How do you grip a surface that mixes grease with charges of both signs? That is the problem posed by this largely helical site on bacterial large ribosomal subunit protein uL22. A binder has to cover exposed hydrophobic side chains while compensating their polar neighbours for the water they lose.

Here is the target: MEVRAIYKMARISPFKSRDVARSIKGMDARDAFNVLAFYPKKAARLIRKTLGSAIANAENNHNLRAQDLYVKGVFVDEGPKFRRYQPKARGSAGIIRKRTAHICVVLDEKENKS

And here is our starting antibody Fv: VH: QVQLQESGPGLVKPSETLSLTCTVSGFSVSDYDWHWVRQAPGKGLEWLGVIDDDGGTNYNTPFTSRLTISVDTSKNQFSLKLSSVTAADTAVYYCAREDILTFEHWGQGTLVTVSS VL: EIVLTQSPDFQSVTPKEKVTITCRASQSLGAPIHWYQQKPDQSPKLLIKHTSYRASGIPSRFSGSGSGTDFTLTINSLEAEDAATYYCQQTRNLRGTFGQGTKLEIK

Backbone model:
């Protein structure tokens, strides 16, 4: 059974998040949560928060144990860009765009061996 | 393909400054944290320091007064300068890219000899 | 300051044997450690990441375990190509502190 959580509209580019996502794919869910606590990058903090939400969803909404879960994938999709009005040096207002991302953490049940 | 290549003089006189450059290909130097590690002949690995993707640095305690790590984004390079060298600084110097607390990508290493 | 002490410093081993290398931290880490293999005249190679996860392309005979102050690297059936020096590394405070190394030679 897959369980997921999404962090929408994160203020980060998808590129900076993808190496973190790749690194934890396939890890035990609790191990990944612990490892991300020691990586001092914004992408790791945001992915860790999303992973914590996915673990909580599995435990609270699906009666799964965190110890039986692994990170099936972390997907970082480009989100909508924010439009903001900002004064320009030439004395006219301009529109700038800020990048956002959607972070999706997918957990799945581990395959048990007899 | 990520490739790291150390370059610089192989011989440095005592009391002078050791200067090395690591040329990065395959990825932008501004997207990762970059490390220098050295190994004296017949000895173990010694971590020297790191420069992060925002230009912040952290140096191993014995080197805090002598070590400078810097980045040149236009050349996709990062560099090491070690001042006031002695024979004890003779080593193979490696550059490395950090991948979530680990060094998965290393340069080939370059031997620097400190000798009169 | 965290000091990593490896044991043994050197071991002469027979192929097919099980080999265990230890890494002891001077204080409890709470954080994972990593293992590297280095053959003569080569750059170090990442072997085990995050205490127990094999890096890409690493044979299943290599495994890692441990927590707190005591960590181990195990080679379950030693092969001749495993003759190398092995290093543990901690990165709790973003410093790449290494152990002093354990050299394995084939008898």
């Amino acid at each position: 059974m897959e369980v997921r959580a999404i962090y929408k509209m994160a203020r980060i580019s998808p590129f900076k998040s993808r190496d973190v996502a790749r690194s934890i794919k396939g890890m035990d869910a609790r191990d990944a949560f612990n490892v991300l606590a020691f990586y001092p990058k914004k992408a790791a903090r945001l992915i860790r928060k999303t992973l914590g939400s996915a673990i909580a969803n599995a435990e609270n909404n699906h009666n799964l144990r965190a110890q039986d879960l692994y990170v099936k994938g972390v997907f970082v999709d480009e989100g909508p860009k924010f439009r903001r009005y900002q004064p320009k040096a030439r004395g006219s207002a301009g529109i700038i765009r800020k990048r956002t991302a959607h972070i999706c953490v997918v957990l799945d049940e581990k395959e048990n061996k007899s | 393909q990520v490739q790291l290549q150390e370059s610089g003089p192989g011989l440095v006189k005592p009391s002078e400054t050791l200067s090395l450059t690591c040329t990065v290909s395959g990825f932008s130097v501004s997207d990762y944290d970059w490390h220098w590690v050295r190994q004296a002949p017949g000895k173990g690995l010694e971590w020297l320091g790191v420069i992060d993707d925002d230009g912040g640095t952290n140096y191993n305690t014995p080197f805090t007064s002598r070590l400078t790590i810097s980045v040149d984004t236009s050349k996709n390079q990062f560099s090491l300068k070690l001042s006031s060298v002695t024979a004890a600084d003779t080593a193979v110097y490696y550059c490395a890219r950090e991948d979530i607390l680990t060094f998965e990508h290393w340069g080939q290493g370059t031997l620097v000899t400190v000798s009169s | 300051e965290i000091v990593l002490t490896q044991s043994p410093d050197f071991q002469s081993v027979t192929p097919k044997e099980k080999v265990t290398i230890t890494c002891r931290a001077s204080q409890s880490l709470g954080a994972p450690i990593h293992w590297y293999q280095q053959k003569p005249d080569q750059s170090p190679k990442l072997l085990i990441k995050h205490t127990s996860y094999r890096a890409s392309g690493i044979p299943s005979r290599f495994s890692g375990s441990g927590s707190g102050t005591d960590f181990t690297l195990t080679i379950n059936s030693l092969e001749a190509e495993d003759a190398a020096t092995y290093y543990c590394q901690q990165t709790r405070n973003l410093r790449g502190t290494f152990g002093q190394g354990t050299k394995l030679e084939i008898k």

Numbering runs sequentially along each chain. I label binder residues heavy or light, and unlabelled residues belong to the target. All structures and binding effects are model predictions, so experiments might tell a different story. Each variant is built from, and compared with, the best design so far, which I call the reference.

## Three aromatic rings

Provided heavy I100W and light A31F/H50Y are present, the binder's hold is predicted to loosen. In the reference, heavy Ile100 sits against Val20, Ser23 and Tyr39, light Ala31 against Phe38, and light His50 against Met27 and Val35. Enlarging all three may crowd the interface, but the variant has no reliable pose, and we cannot single out a culprit.

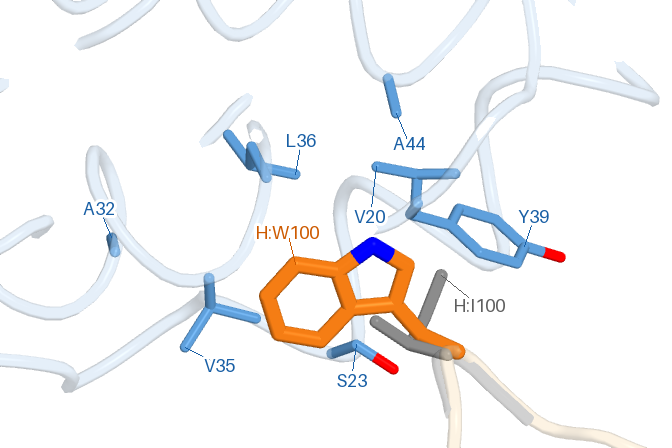
Heavy I100W is laid onto the earlier design's pose, with the old side chain gray, the new one orange, and target residues including Val20, Ser23 and Tyr39 blue. Only one of the repeated predictions is pictured each time, with dashes for its possible hydrogen bonds; the text goes by what most predictions agree on, which may be fewer bonds.

## Bulk in three loops

Predicted affinity after heavy Y32W/L101W and light P32I is reduced. Beforehand, heavy Tyr32 hydrogen-bonds to Asp19, heavy Leu101 covers Phe38 and Tyr39, and light Pro32 meets Phe38. Larger side chains may fit these places poorly, although the modelled complex is too uncertain to show how.

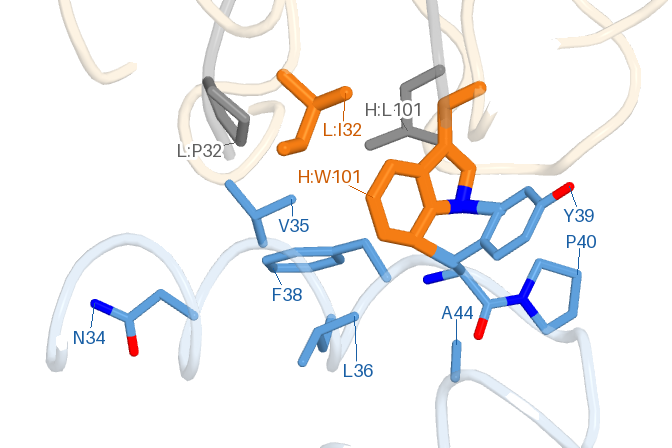
Heavy L101W and light P32I appear with target Val35, Phe38 and Tyr39.

## Tryptophan at heavy 100

Carrying heavy I100W alone, the binder is expected to be far weaker than the reference. Again we have no trustworthy pose, but now there is only one suspect. I infer that the space by Val20, Ser23 and Tyr39 cannot accommodate a broad, rigid indole.

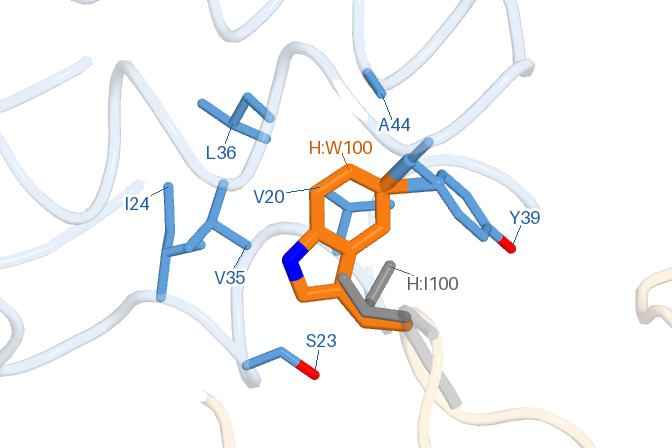
Heavy I100W is shown among target Val20, Ser23, Val35 and Tyr39.

## Leucine at heavy 100

With heavy I100L, the modelled complex appears less stable than the reference. Leucine has isoleucine's volume but branches one carbon farther out, so size is an unlikely explanation. Its contacts cannot be placed with confidence, and we keep the starting design.

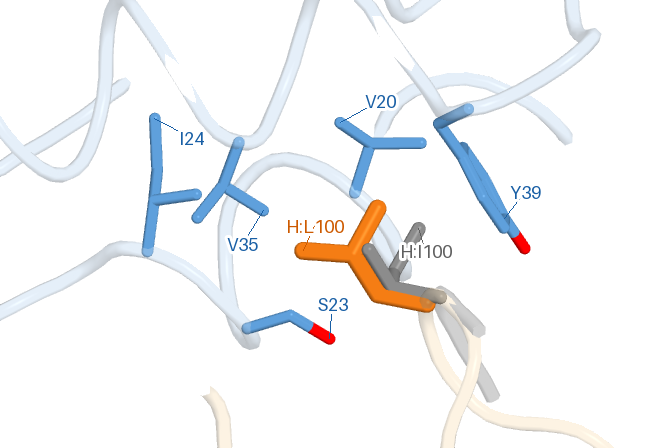
Heavy I100L is drawn beside target Val20, Ser23 and Tyr39.

## Two neighbours in CDR-H3

Carrying heavy D99S/I100L, the binder is predicted to attach more firmly. Heavy Asp99 holds a negative charge close to Asp19, whereas the serine hydrogen-bonds to both Asp19 and Ser23. Heavy Leu100 exchanges Val20 for Val35 while keeping Ser23 and Tyr39, and the light Gly30 backbone gains a hydrogen bond to Asn34.

Since the leucine alone loses ground, the serine makes the difference here, probably by relieving repulsion. Both substitutions enter the reference.

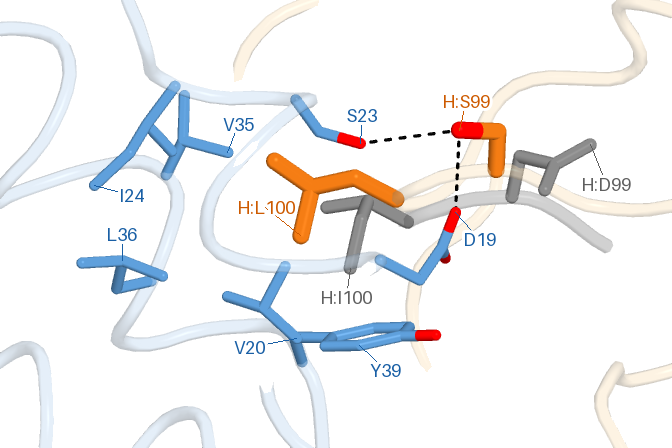
Heavy D99S/I100L appears with target Asp19, Ser23, Val35 and Tyr39.

## A longer acid at heavy 33

Judged against the reference, the heavy D33E variant's computed hold is looser. The glutamate keeps the salt bridge to Lys41 and adds packing against it, and heavy Asp52 now pairs with that lysine too. Meanwhile, light Gly30 loses its bond to Asn34. These mixed changes do not clearly explain the decline, and the aspartate stays.

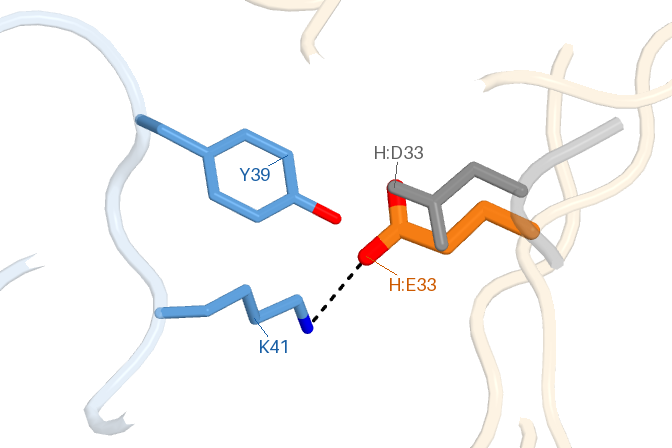
Heavy D33E is shown with target Tyr39 and Lys41.

## Aspartate at light 53

With light Y53D present, the hold is expected to loosen sharply. Light Tyr53 lies against Met27 and Asp31, hydrogen-bonding to Asp31 and the backbone of Asp28. Aspartate lacks both the ring and the hydroxyl donor, and it would bring negative charge toward two target acids. That is a plausible reading, though the variant yields no dependable pose.

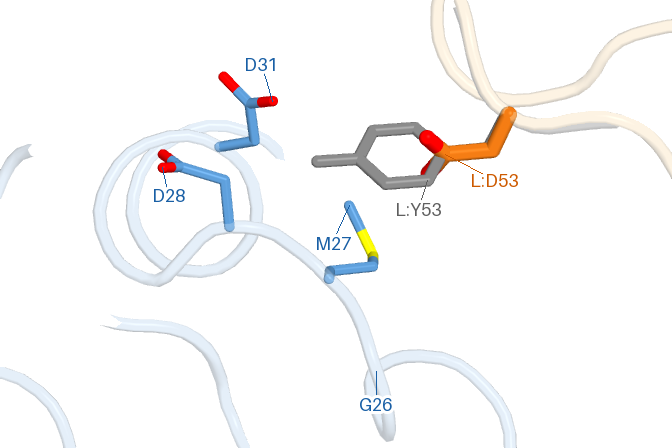
Light Y53D is laid onto the earlier design's pose beside target Met27, Asp28 and Asp31.

## Both second CDRs

Modelled affinity after heavy D53I and light H50W is greatly reduced. Heavy Asp53 forms a salt bridge with Lys41, while isoleucine only grazes Lys16 and Lys41. Light Trp50 keeps Val35 but trades Met27 for Phe38, and the light Gly30 bond to Asn34 disappears. Either the lost charge or the shifted packing could be responsible, and we keep neither substitution.

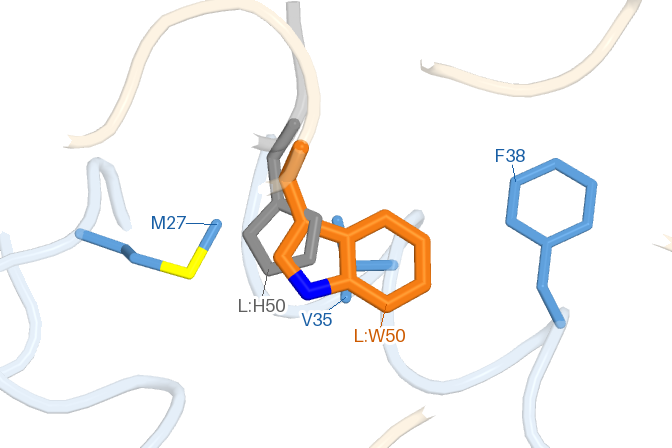
Light H50W is drawn with target Met27, Val35 and Phe38.

## Asparagine at light 29

Carrying light L29N, the binder is expected to attach more firmly. The leucine makes no sustained target contact, and the asparagine merely brushes Phe38, so the contacts explain little. An effect on the shape of CDR-L1 is possible. This variant becomes the reference.

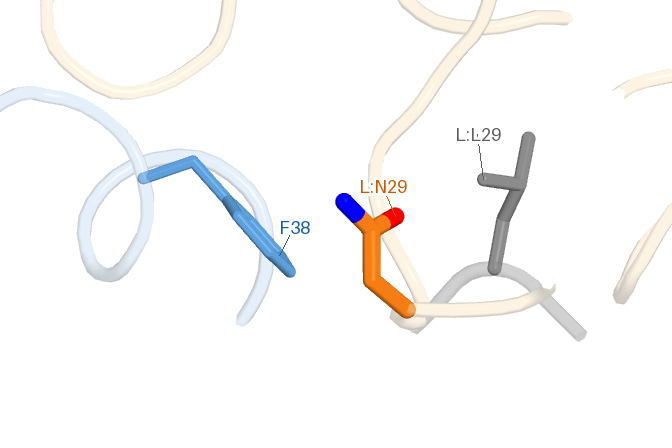
Light L29N appears near target Phe38.

## Returning to heavy 33

Against this reference, the heavy D33E variant's predicted hold is firmer. This time the glutamate gives up the Lys41 salt bridge, hydrogen-bonds to Tyr39, and rests against both residues. Heavy Asp54 picks up a salt bridge to Lys41, heavy Asp52 adds packing there, and light Asn93 forms a backbone-to-backbone hydrogen bond with Phe38.

Notice that only light L29N separates this background from the earlier one. The longer acid's value apparently depends on how the surrounding loops settle. We carry it forward.

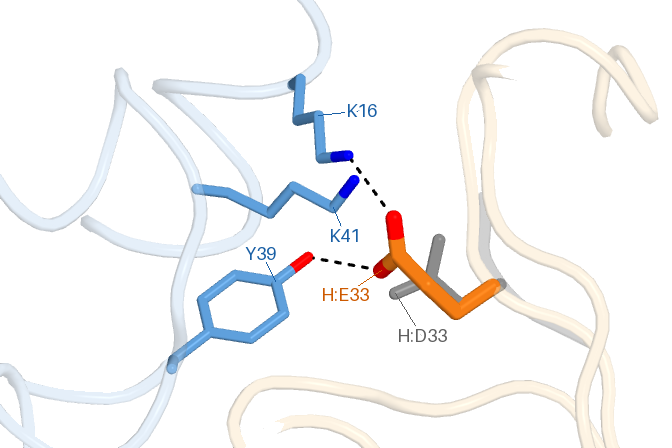
Heavy D33E is shown with target Lys16, Tyr39 and Lys41.

## Threonine at light 50

Carrying light H50T, the binder is predicted to be weaker than the reference. Threonine still reaches Met27 and Val35, but elsewhere heavy Leu100 leaves Val35, and Phe38 loses both its packing with light Arg92 and its bond to light Asn93. The histidine ring may help seat the wider interface, and it stays.

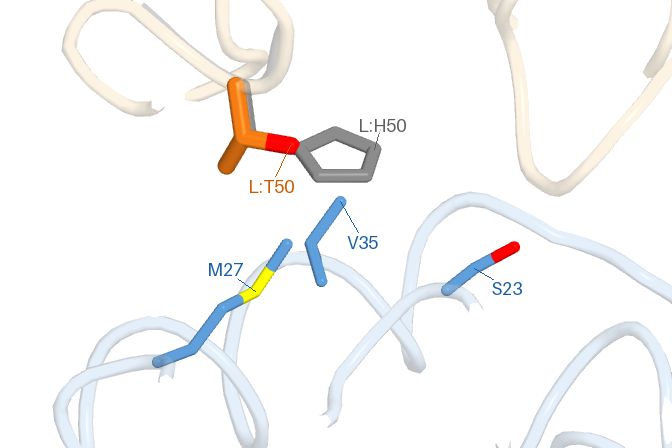
Light H50T is drawn beside target Ser23, Met27 and Val35.

## Two lysines and a tyrosine

With heavy D54K/S99Y and light N93K, the computed complex appears far less stable. Reversing the charge at heavy 54 removes a salt bridge to Lys41, and light Lys93 loses the backbone bond to Phe38. Heavy Ser99, by now only skimming Asp19 and Ser23, gives way to a ring lying against Asp19.

Nearby, heavy Tyr32 swaps packing for a hydrogen bond at Asp19, and heavy Glu33 leaves Tyr39 to pair with Lys41. Putting lysine near lysine is a likely cost, but we cannot separate the three substitutions, and none is kept.

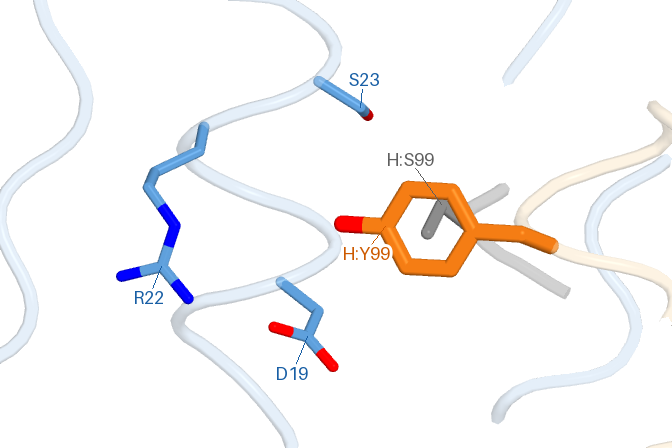
Heavy S99Y appears with target Asp19, Arg22 and Ser23.

## Asparagine at heavy 56

With heavy G56N in place, the predicted grip stays about the same. Neither glycine nor asparagine keeps in contact with the target, so the added amide presumably has little to offer. The reference is unchanged.

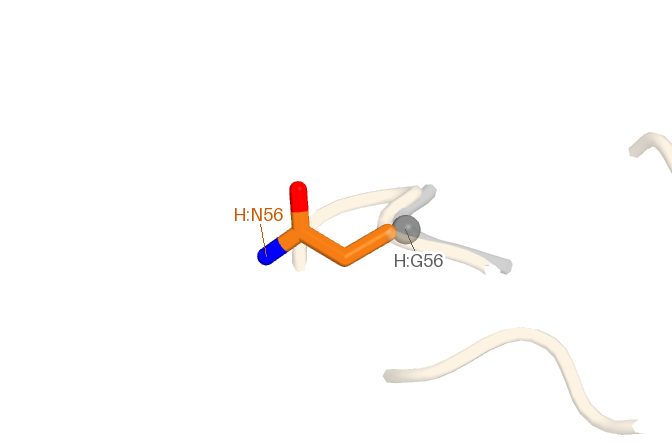
Heavy G56N is shown with no target residue close enough to draw.

## Both third CDRs

Predicted affinity after heavy R97K/E98L and light R92L is improved. Heavy Lys97, like the arginine, pairs with Asp19 while sitting near the positive Arg22. Heavy Glu98 rests against Tyr39, whereas leucine only brushes Tyr39 and Asp19. Light Leu92 preserves the contact with Phe38.

Elsewhere, heavy Leu100 gains Val20 and loses Leu36, and light Asn93 loses its bond to Phe38. Having fewer charges to desolvate beside the target's aromatic rings may help, but the credit belongs to the set. All three enter the reference.

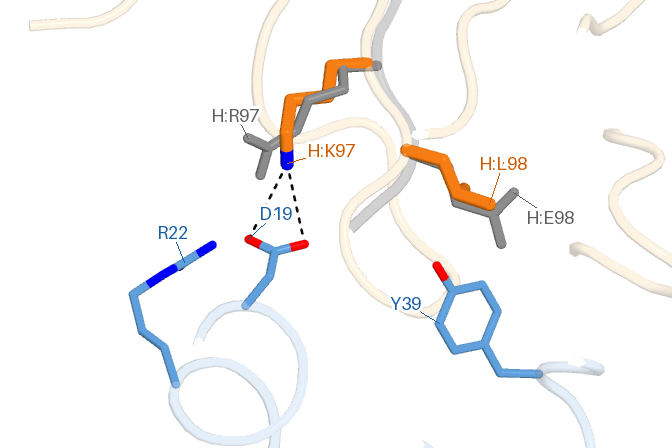
Heavy R97K/E98L is drawn with target Asp19, Arg22 and Tyr39.

## Serine at heavy 100

Carrying heavy L100S, the binder is expected to be much weaker than the reference. Leucine spans Val20, Ser23, Val35 and Tyr39. Serine hydrogen-bonds to Ser23 and keeps Tyr39, but reaches neither valine. Heavy Glu33 also loses Tyr39 and moves its salt bridge from Lys16 to Lys41. A hydrogen bond seems a poor exchange for that hydrophobic cover, and the leucine stays.

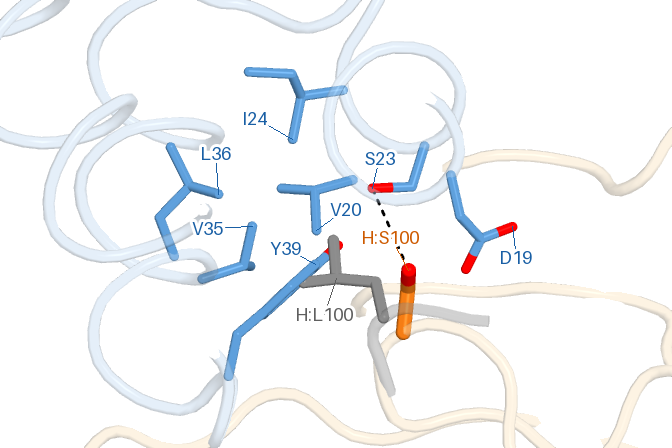
Heavy L100S appears among target Val20, Ser23, Val35 and Tyr39.

## What the predictions favor

The best design overall carries heavy D33E/R97K/E98L/D99S/I100L and light L29N/R92L. It is predicted to bind far better than the start, through a confidently modelled interface.

Here is its sequence: VH: QVQLQESGPGLVKPSETLSLTCTVSGFSVSDYEWHWVRQAPGKGLEWLGVIDDDGGTNYNTPFTSRLTISVDTSKNQFSLKLSSVTAADTAVYYCAKLSLLTFEHWGQGTLVTVSS VL: EIVLTQSPDFQSVTPKEKVTITCRASQSNGAPIHWYQQKPDQSPKLLIKHTSYRASGIPSRFSGSGSGTDFTLTINSLEAEDAATYYCQQTLNLRGTFGQGTKLEIK

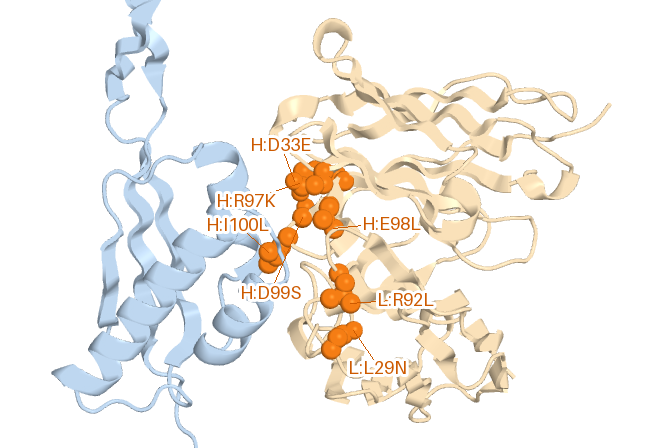
The whole final complex has the target in pale blue, the binder in pale orange, and side chains that differ from the start as orange spheres.

At the hydrophobic centre, the predictions favor medium-sized aliphatic side chains: heavy Leu100 against Val20, Val35 and Tyr39, and heavy Leu101 over Phe38 and Tyr39. Light Ala31, Pro32, Leu92 and Leu94 extend that cover from Val35 to Pro40. Around Met27, the preference is for rings that can also hydrogen-bond, namely light His50 and light Tyr53.

At the charged rim, they favor complementary partners. Heavy Asp52, Asp53 and Asp54 gather around Lys41, while heavy Glu33, helpful only in the background containing light Asn29, reaches Lys16 and Tyr39. Heavy Lys97 answers Asp19, heavy Glu104 answers Arg22, and a small neutral residue suits heavy 99.

They argue against an acid at heavy 99 or light 53, tryptophan or serine at heavy 100, and threonine at light 50. On the less direct evidence of combined substitutions, they also discourage adding bulk across the hydrophobic centre or removing the acids that face Lys41.